Mutating a minibinder against a C1q domain-containing protein

The target was a C1q domain-containing protein from Percomorphaceae.

Target sequence: FNSNKVAFGASISIGDNIGPFNTHTTLVYKKVYVNTGSFNVGTGIFTAPVKGVYYFSFSGHNISSKPMGLQLMKNGQQMVTVYNHVAGRRHETATNGMTLQLEVGDQVYMRLFQNTWVFDNENDHSTFIGHLLFPL

Starting binder sequence: MKNVGAKIILKHAAEAAKNGSPKERAELAKRLERALKEYEENPGEFPKEAREEMIEAYTESIKELKK

The predicted pose of the binder on its target:
Amino acid sequence: FNSNKVAFGASISIGDNIGPFNTHTTLVYKKVYVNTGSFNVGTGIFTAPVKGVYYFSFSGHNISSKPMGLQLMKNGQQMVTVYNHVAGRRHETATNGMTLQLEVGDQVYMRLFQNTWVFDNENDHSTFIGHLLFPL
Amino acid sequence: MKNVGAKIILKHAAEAAKNGSPKERAELAKRLERALKEYEENPGEFPKEAREEMIEAYTESIKELKK
């Protein structure tokens, strides 16, 4: 029996653009598919309840008339990024992910770069997921 | 308190304060001090209530570890 079941998966789901803002902003993912208890839906912040190796992935979608900049953050430090430059009015989706070793209490969240934007609607184009692979 | 992140941190710090070696307590305190600094220095990035809850949790946890 596995006792270390830690996972979340969520989408922005709002039928509109988020941003652009004049500061970096933490993204909130209000439509929840899975949350075993470590993802704060009101803030978009995951906090590791056990020391271990975790996988995170995110997807972002926008109309490319403005740029999209998304960063996976760990305790205020950038980890991995997608950045789509202006490219007319194409609808574009970009994704990235990373396996991270976390200590208890480490926080992982998505940053939207200042002066960029991301879009979602009911089709859940813009998502954030994470889960424990194994404890250490 | 409804902030799951704050609950996790407070619980972990309390456990380390009770059962941790001096080295383990000092290492955890340093990690929490760095995390606290990020919240203090970036007020516009996080929702206000959540930021305040985390600052309080880090502050209390660090105090507990340094007793």
């Amino acid at each position: 029996f596995n006792s270390n079941k830690v996972a979340f998966g969520a989408s922005i789901s709002i039928g509109d653009n988020i941003g652009p803002f004049n500061t970096h902003t933490t993204l909130v993912y209000k439509k929840v598919y899975v949350n075993t208890g470590s993802f704060n839906v009101g803030t978009g912040i995951f906090t590791a309840p056990v020391k271990g190796v975790y996988y995170f992935s995110f997807s972002g979608h926008n109309i490319s008339s403005k740029p999209m900049g998304l960063q996976l953050m760990k305790n205020g430090q950038q980890m991995v990024t997608v950045y789509n430059h202006v490219a007319g009015r194409r609808h574009e989706t970009a994704t990235n992910g990373m396996t991270l070793q976390l200590e208890v209490g480490d926080q992982v969240y998505m940053r939207l770069f200042q002066n960029t934007w991301v879009f979602d609607n009911e089709n859940d184009h813009s998502t954030f997921i994470g889960h424990l692979l194994f404890p250490l | 308190m409804k902030n799951v992140g704050a609950k996790i941190i407070l619980k972990h710090a309390a456990e380390a304060a009770k059962n941790g070696s001096p080295k383990e307590r000092a290492e955890l305190a340093k990690r929490l001090e760095r995390a606290l600094k990020e919240y203090e220095e970036n007020p516009g990035e996080f929702p206000k209530e959540a930021r305040e809850e985390m600052i309080e949790a880090y502050t209390e946890s660090i105090k507990e570890l340094k007793k």

All structures and outcomes here were computed predictions of the interface, and none was measured at the bench.

The first mutant changed helix 1 of the binder with I8→E and H12→L, and it ranked far worse than the starting template. I8 had rested against target T47 and P49, and H12 against target V104, but the mutant could not be placed reliably on the target. Putting a charge against proline and a threonine methyl group was a plausible cost, although the two mutations were not separated. Neither was kept.

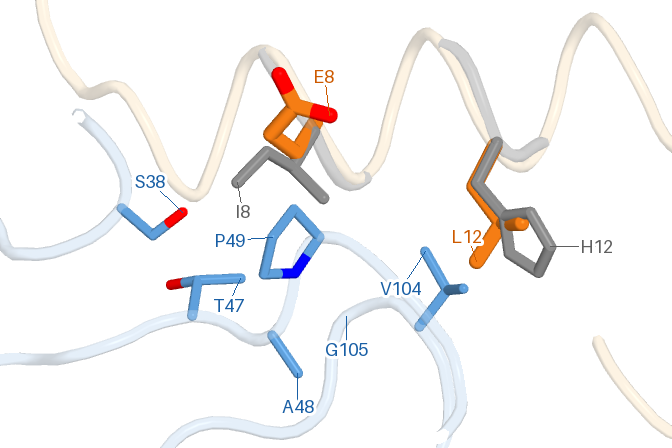
I8→E and H12→L laid onto the template's pose near target T47, P49 and V104, with old side chains gray, new ones orange and target residues blue. Each close-up shows one of several predicted models, with close polar atoms joined by dashes; the text counts only contacts that most of the models share.

With R31→Y in helix 2 and A50→M in helix 3, the modelled interaction became much weaker. R31 had touched target E103, hydrogen-bonded to the V104 backbone and formed a salt bridge with D106, while A50 had sat against target T43. The binder now took a different pose, with Y31 against target I18, F21 and T25 and bonded to the V28 backbone, and M50 only grazing target N40. Losing a positive charge beside acidic residues, or adding bulk at position 50, may have dislodged it. The template stayed unchanged.

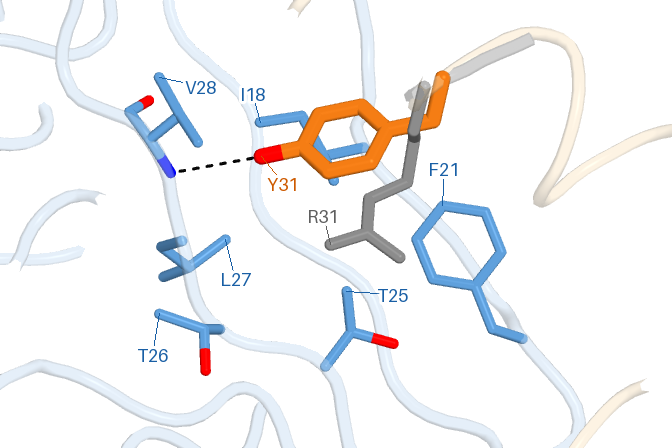
R31→Y near target I18, F21, T25 and V28, with the old binder laid onto the new pose.

A17→V, in helix 1, ranked worse and was dropped. Neither residue made a lasting contact with the target, so the contacts did not explain the result. Valine is a poorer helix former than alanine, which may have mattered to the binder's own fold.

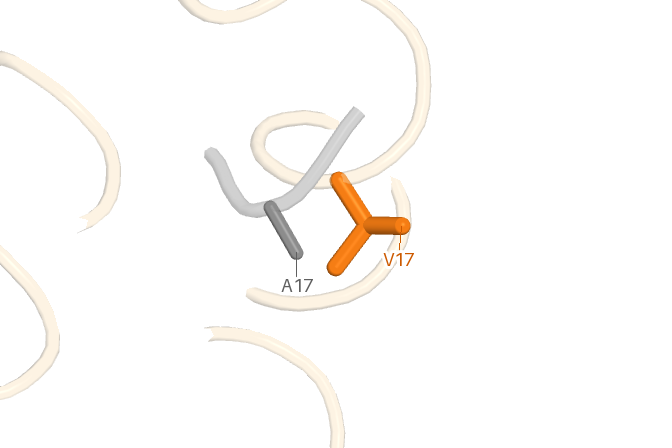
A17→V, with no target residue near enough to be drawn.

M54→L, in helix 3, greatly weakened the modelled interaction. Methionine had only brushed target Q107, and leucine brushed both Q107 and I45, while binder N3 gained a hydrogen bond to target N40. These small differences did not account for so large a fall. The template kept its methionine.

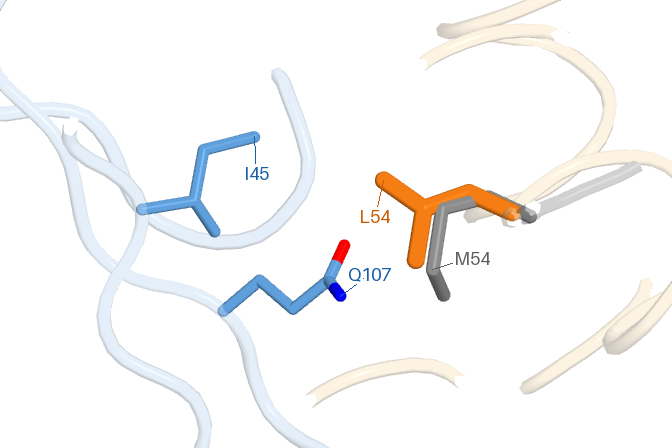
M54→L beside target I45 and Q107.

The helix 2 pair A35→Q and E38→T ranked better. A35 had made no stable contact, whereas the longer glutamine reached target N75 and hydrogen-bonded to D106. T38 retained the glutamate's contact with target G76 and added a hydrogen bond to the N75 backbone. Either the new polar contacts or the removal of a negative charge could have helped. Both mutations entered the template.

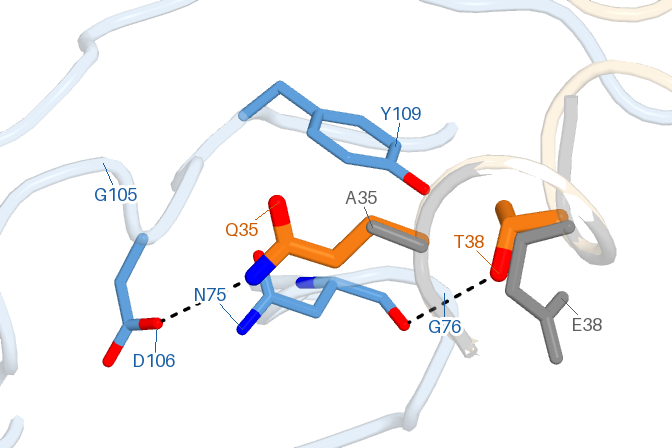
A35→Q and E38→T near target N75, G76 and D106.

Y39→V, also in helix 2, ranked far worse than this new template. The tyrosine had lain against target Q107 and hydrogen-bonded to it, but valine, short and without a hydroxyl, held no contact. Binder T38 also let go of target N75 and G76, and binder E45 traded target H24 for Y109. The tyrosine therefore seemed to help seat this part of the helix, and it was retained.

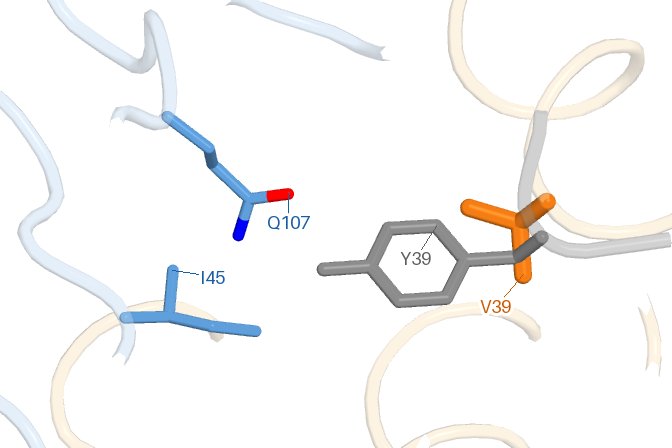
Y39→V near target I45 and Q107.

The next mutant combined N3→D, in the binder's N-terminal loop, with E41→D in helix 2, and the modelled interaction got stronger. N3 had scarcely reached target N40, whereas D3 hydrogen-bonded to it, a natural pairing of a carboxylate with an amide. Position 41 had no consistent target contact in either form. Binder Q35 lost its bond to target D106, and Y39 lay less closely against target Q107. D3 looked the likelier source of the gain, but an effect of D41 could not be excluded. This mutant became the template.

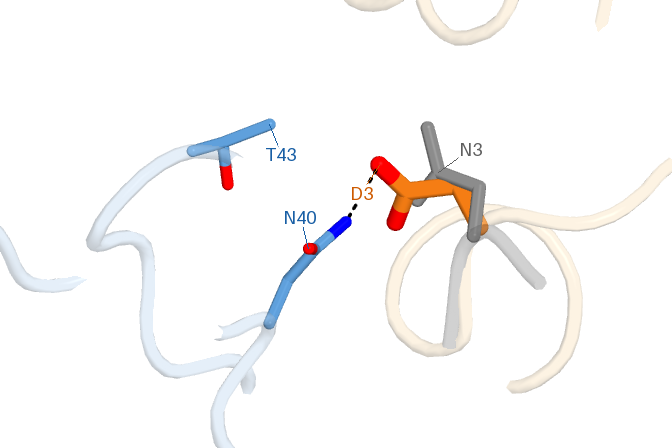
N3→D beside target N40 and T43.

I8→Y, in helix 1, left the modelled interaction much weaker. Tyrosine preserved the contacts with target T47 and P49 and also touched and hydrogen-bonded to target S38. Binder Q35 and Y39 even recovered their lost contacts, although V4 came away from target N40. The added contacts were thus a poor guide to the outcome, and the ring may have been too bulky for a site that suited isoleucine. It was not kept.

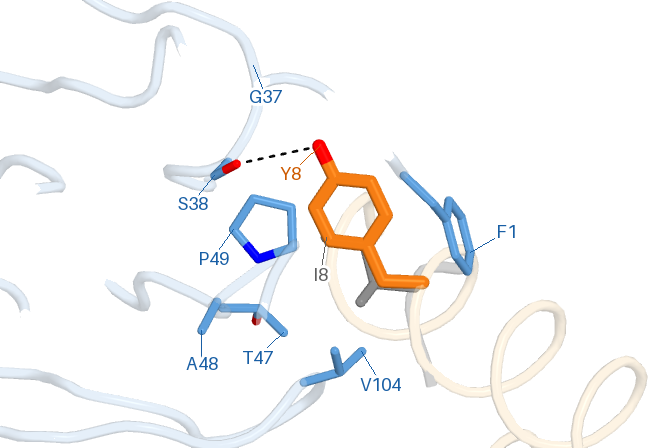
I8→Y near target S38, T47 and P49.

Q35→R together with T38→E ranked far worse and was discarded. Arginine touched target N75 as glutamine had, but E38 lacked threonine's hydrogen bond to the N75 backbone and its contact with G76, merely skimming N75. In the following loop, binder E45 moved from target H24 and T25 toward Y109 and lost its backbone-to-backbone bond with T26. The result fitted a preference for an uncharged residue at binder position 38, though the arginine may have shared the blame.

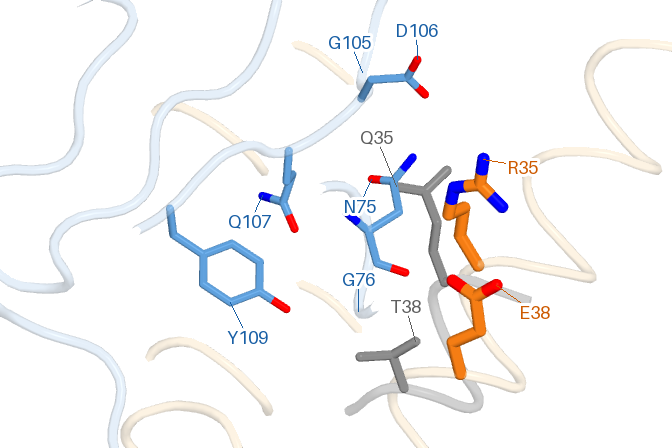
Q35→R and T38→E near target N75, G76 and D106.

After D3→T, the modelled interaction weakened sharply. The aspartate's hydrogen bond to target N40 gave way to a glancing touch. Binder Q35 gained hydrogen bonds to target N75 and D106, and Y39 settled against target Q107, without making up the loss. As both threonine and the original asparagine had made little contact with N40, the charged acceptor appeared to be its better partner. D3 stayed.

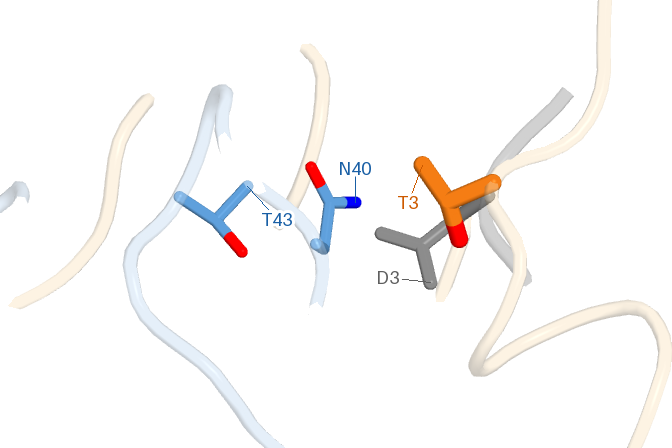
D3→T beside target N40 and T43.

E45→Q, in the loop between helices 2 and 3, ranked far worse. The glutamate had formed a salt bridge with target R111 and lain along H24 and T25, with its backbone hydrogen-bonded to target T26. Glutamine maintained none of this. The pose shifted, and binder R31 lost its bonds to target V104 and D106. Because the two side chains are nearly the same size, the negative charge was probably what anchored the loop. The mutation was rejected.

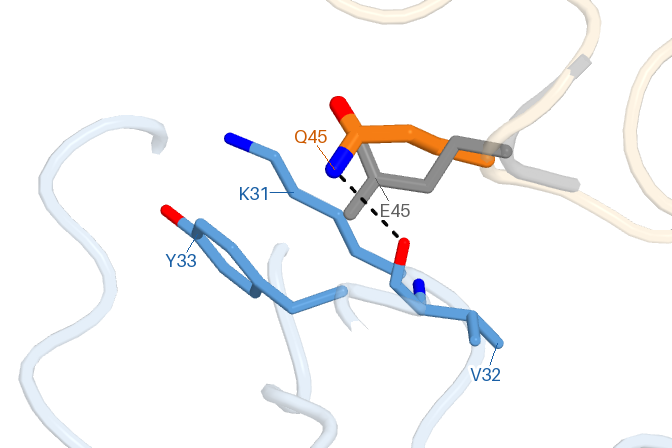
E45→Q near target K31, V32 and Y33, with the old binder laid onto the new pose.

A mutant with G5→L and H12→P, both in helix 1, gave a much weaker modelled interaction. G5 had lightly touched target T47 and Q107, but in a shifted pose L5 grazed target F39, N40 and V41. P12 lost the histidine's contact with target V104, and binder D3, V4 and I8 parted from target N40, S38 and P49, respectively. New contacts from binder R31 and Q35 did not compensate. Leucine may have crowded a close approach, or proline may have distorted the helix. Neither was carried forward.

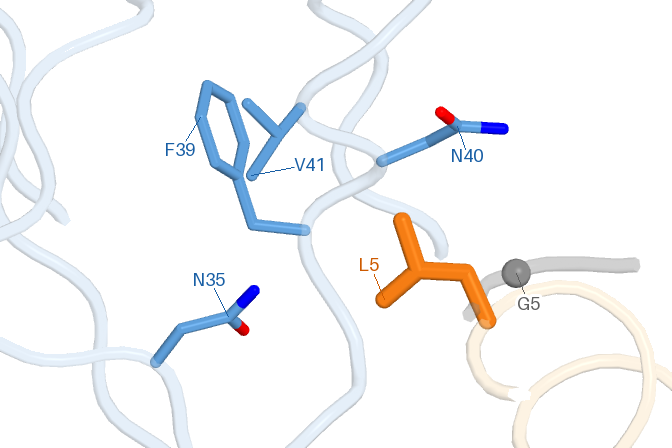
G5→L near target F39, N40 and V41, with the old binder laid onto the new pose.

Q35→Y with Y39→Q ranked worse. Y35 spread beyond target N75 to G105 and D106, hydrogen-bonding to both the backbone and side chain of D106. Q39, however, lost the tyrosine's hydrogen bond to target Q107. Binder T38 left target N75 and G76, and R31 lost its salt bridge, while the binder's loop gained contacts with target Y109 and T43. The loss at T38 echoed Y39→V and again suggested a seating role for Y39, although Y35 might also have competed with R31 for target D106. The template was unchanged.

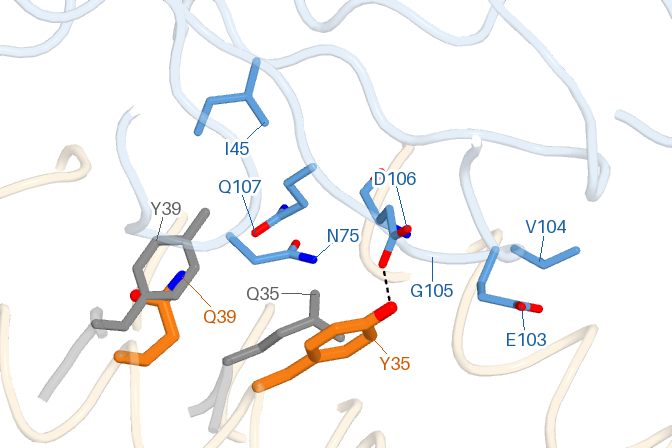
Q35→Y and Y39→Q near target N75, G105, D106 and Q107.

I8→D ranked far worse and was set aside. Where isoleucine had nestled against target T47 and P49, aspartate left the binder with no dependable pose. This resembled the earlier mutant containing glutamate, and showed that an acid here was damaging on its own. Taken with tyrosine, it pointed to a site suited to a nonpolar side chain of moderate size.

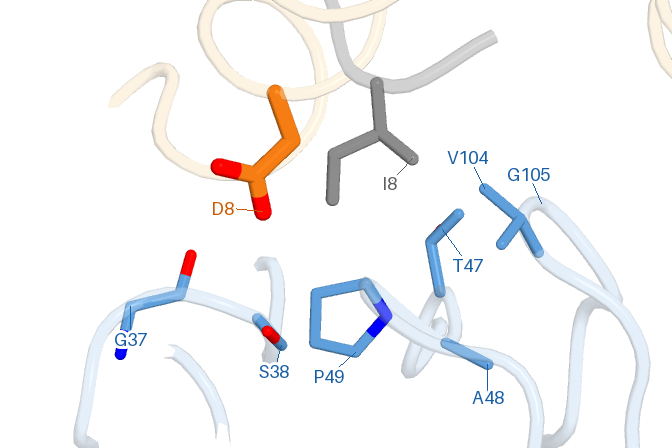
I8→D near target T47, P49 and V104.

T38→F, in helix 2, strengthened the modelled interaction. Phenylalanine gave up threonine's hydrogen bond to the target N75 backbone but stayed against G76. Glycine leaves its backbone exposed, and a flat ring may have covered that surface better. The binder's loop also rearranged: E45 exchanged target H24, T25 and the backbone-to-backbone bond with T26 for contact and a hydrogen bond with Y109, and F46 reached target T26. A similar E45 movement had accompanied a large loss with Q35→R and T38→E, so it was unlikely to explain the gain alone. F38 joined the template.

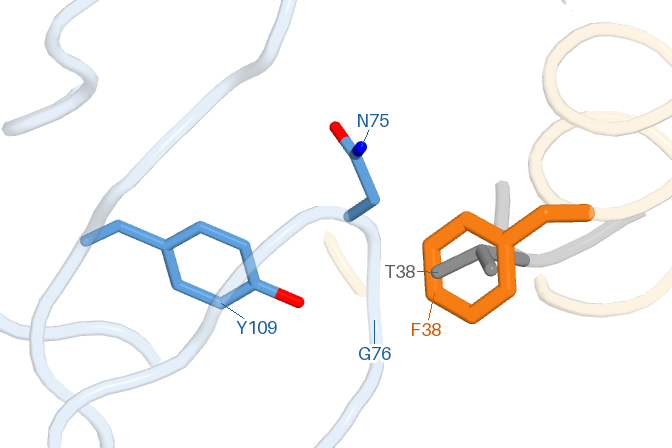
T38→F near target N75, G76 and Y109.

R31→H, in the same helix, made the modelled interaction far weaker. Arginine had stretched along target E103 to hydrogen-bond with the V104 backbone. Histidine bonded to target D106 instead, and binder F46 slipped off target T26. Histidine, like the tyrosine tried earlier, lacks arginine's flexible reach and reliable positive charge, which this acidic patch seemed to favor. R31 was retained.

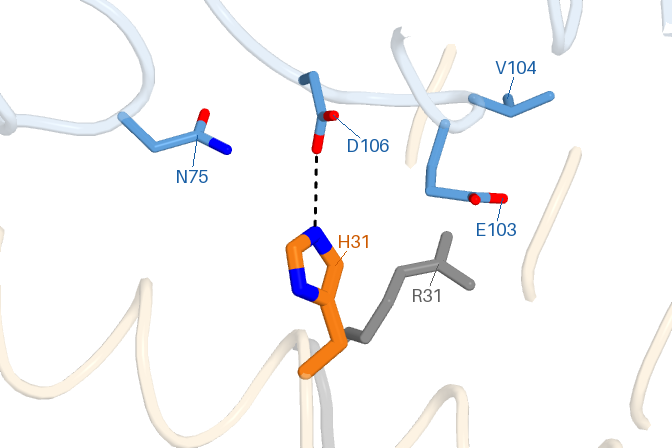
R31→H near target E103, V104 and D106.

The best design overall carried N3→D, A35→Q, E38→F (by way of threonine) and E41→D. It ranked far better than the start, and its interface was predicted with confidence.

Final binder sequence: MKDVGAKIILKHAAEAAKNGSPKERAELAKRLERQLKFYEDNPGEFPKEAREEMIEAYTESIKELKK

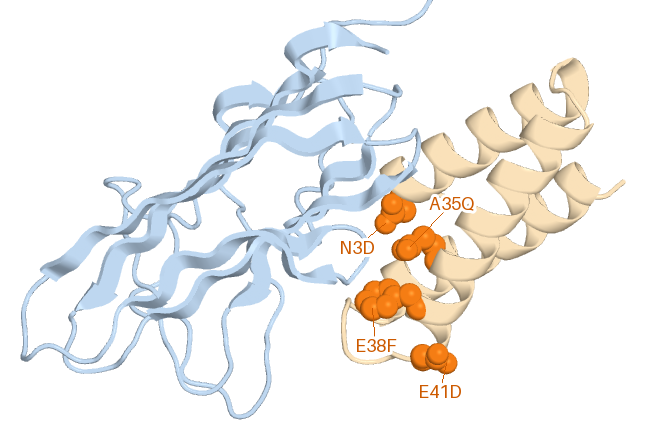
The whole final complex, with the target pale blue, the binder pale orange and side chains that differ from the start as orange spheres.

Against this target, the predictions favored a medium-sized aliphatic residue at binder position 8 on target T47 and P49, and charged residues at specific sites: D3 for target N40, R31 for target E103 and the V104 backbone, and E45 for target R111. In helix 2 they favored a phenylalanine at position 38 over target G76 and a tyrosine at position 39 hydrogen-bonded to target Q107. Binder Q35 beside target N75 and H12 beside target V104 belonged to the interface, but were never changed alone. Binder V4, I9, F46 and P47 supplied further nonpolar contact, with F46 against target T26, I45 and Y109, but were never mutated.

The predictions disfavored acids or a bulky ring at binder position 8, the replacements that removed the charge at 3, 31 or 45, and smaller residues in place of Y39. They also disfavored leucine at 5 combined with proline at 12, and even the mild changes tried at A17 and M54, which had little or no target contact. Extra hydrogen bonds elsewhere did not rescue mutants that had lost one of the key side chains.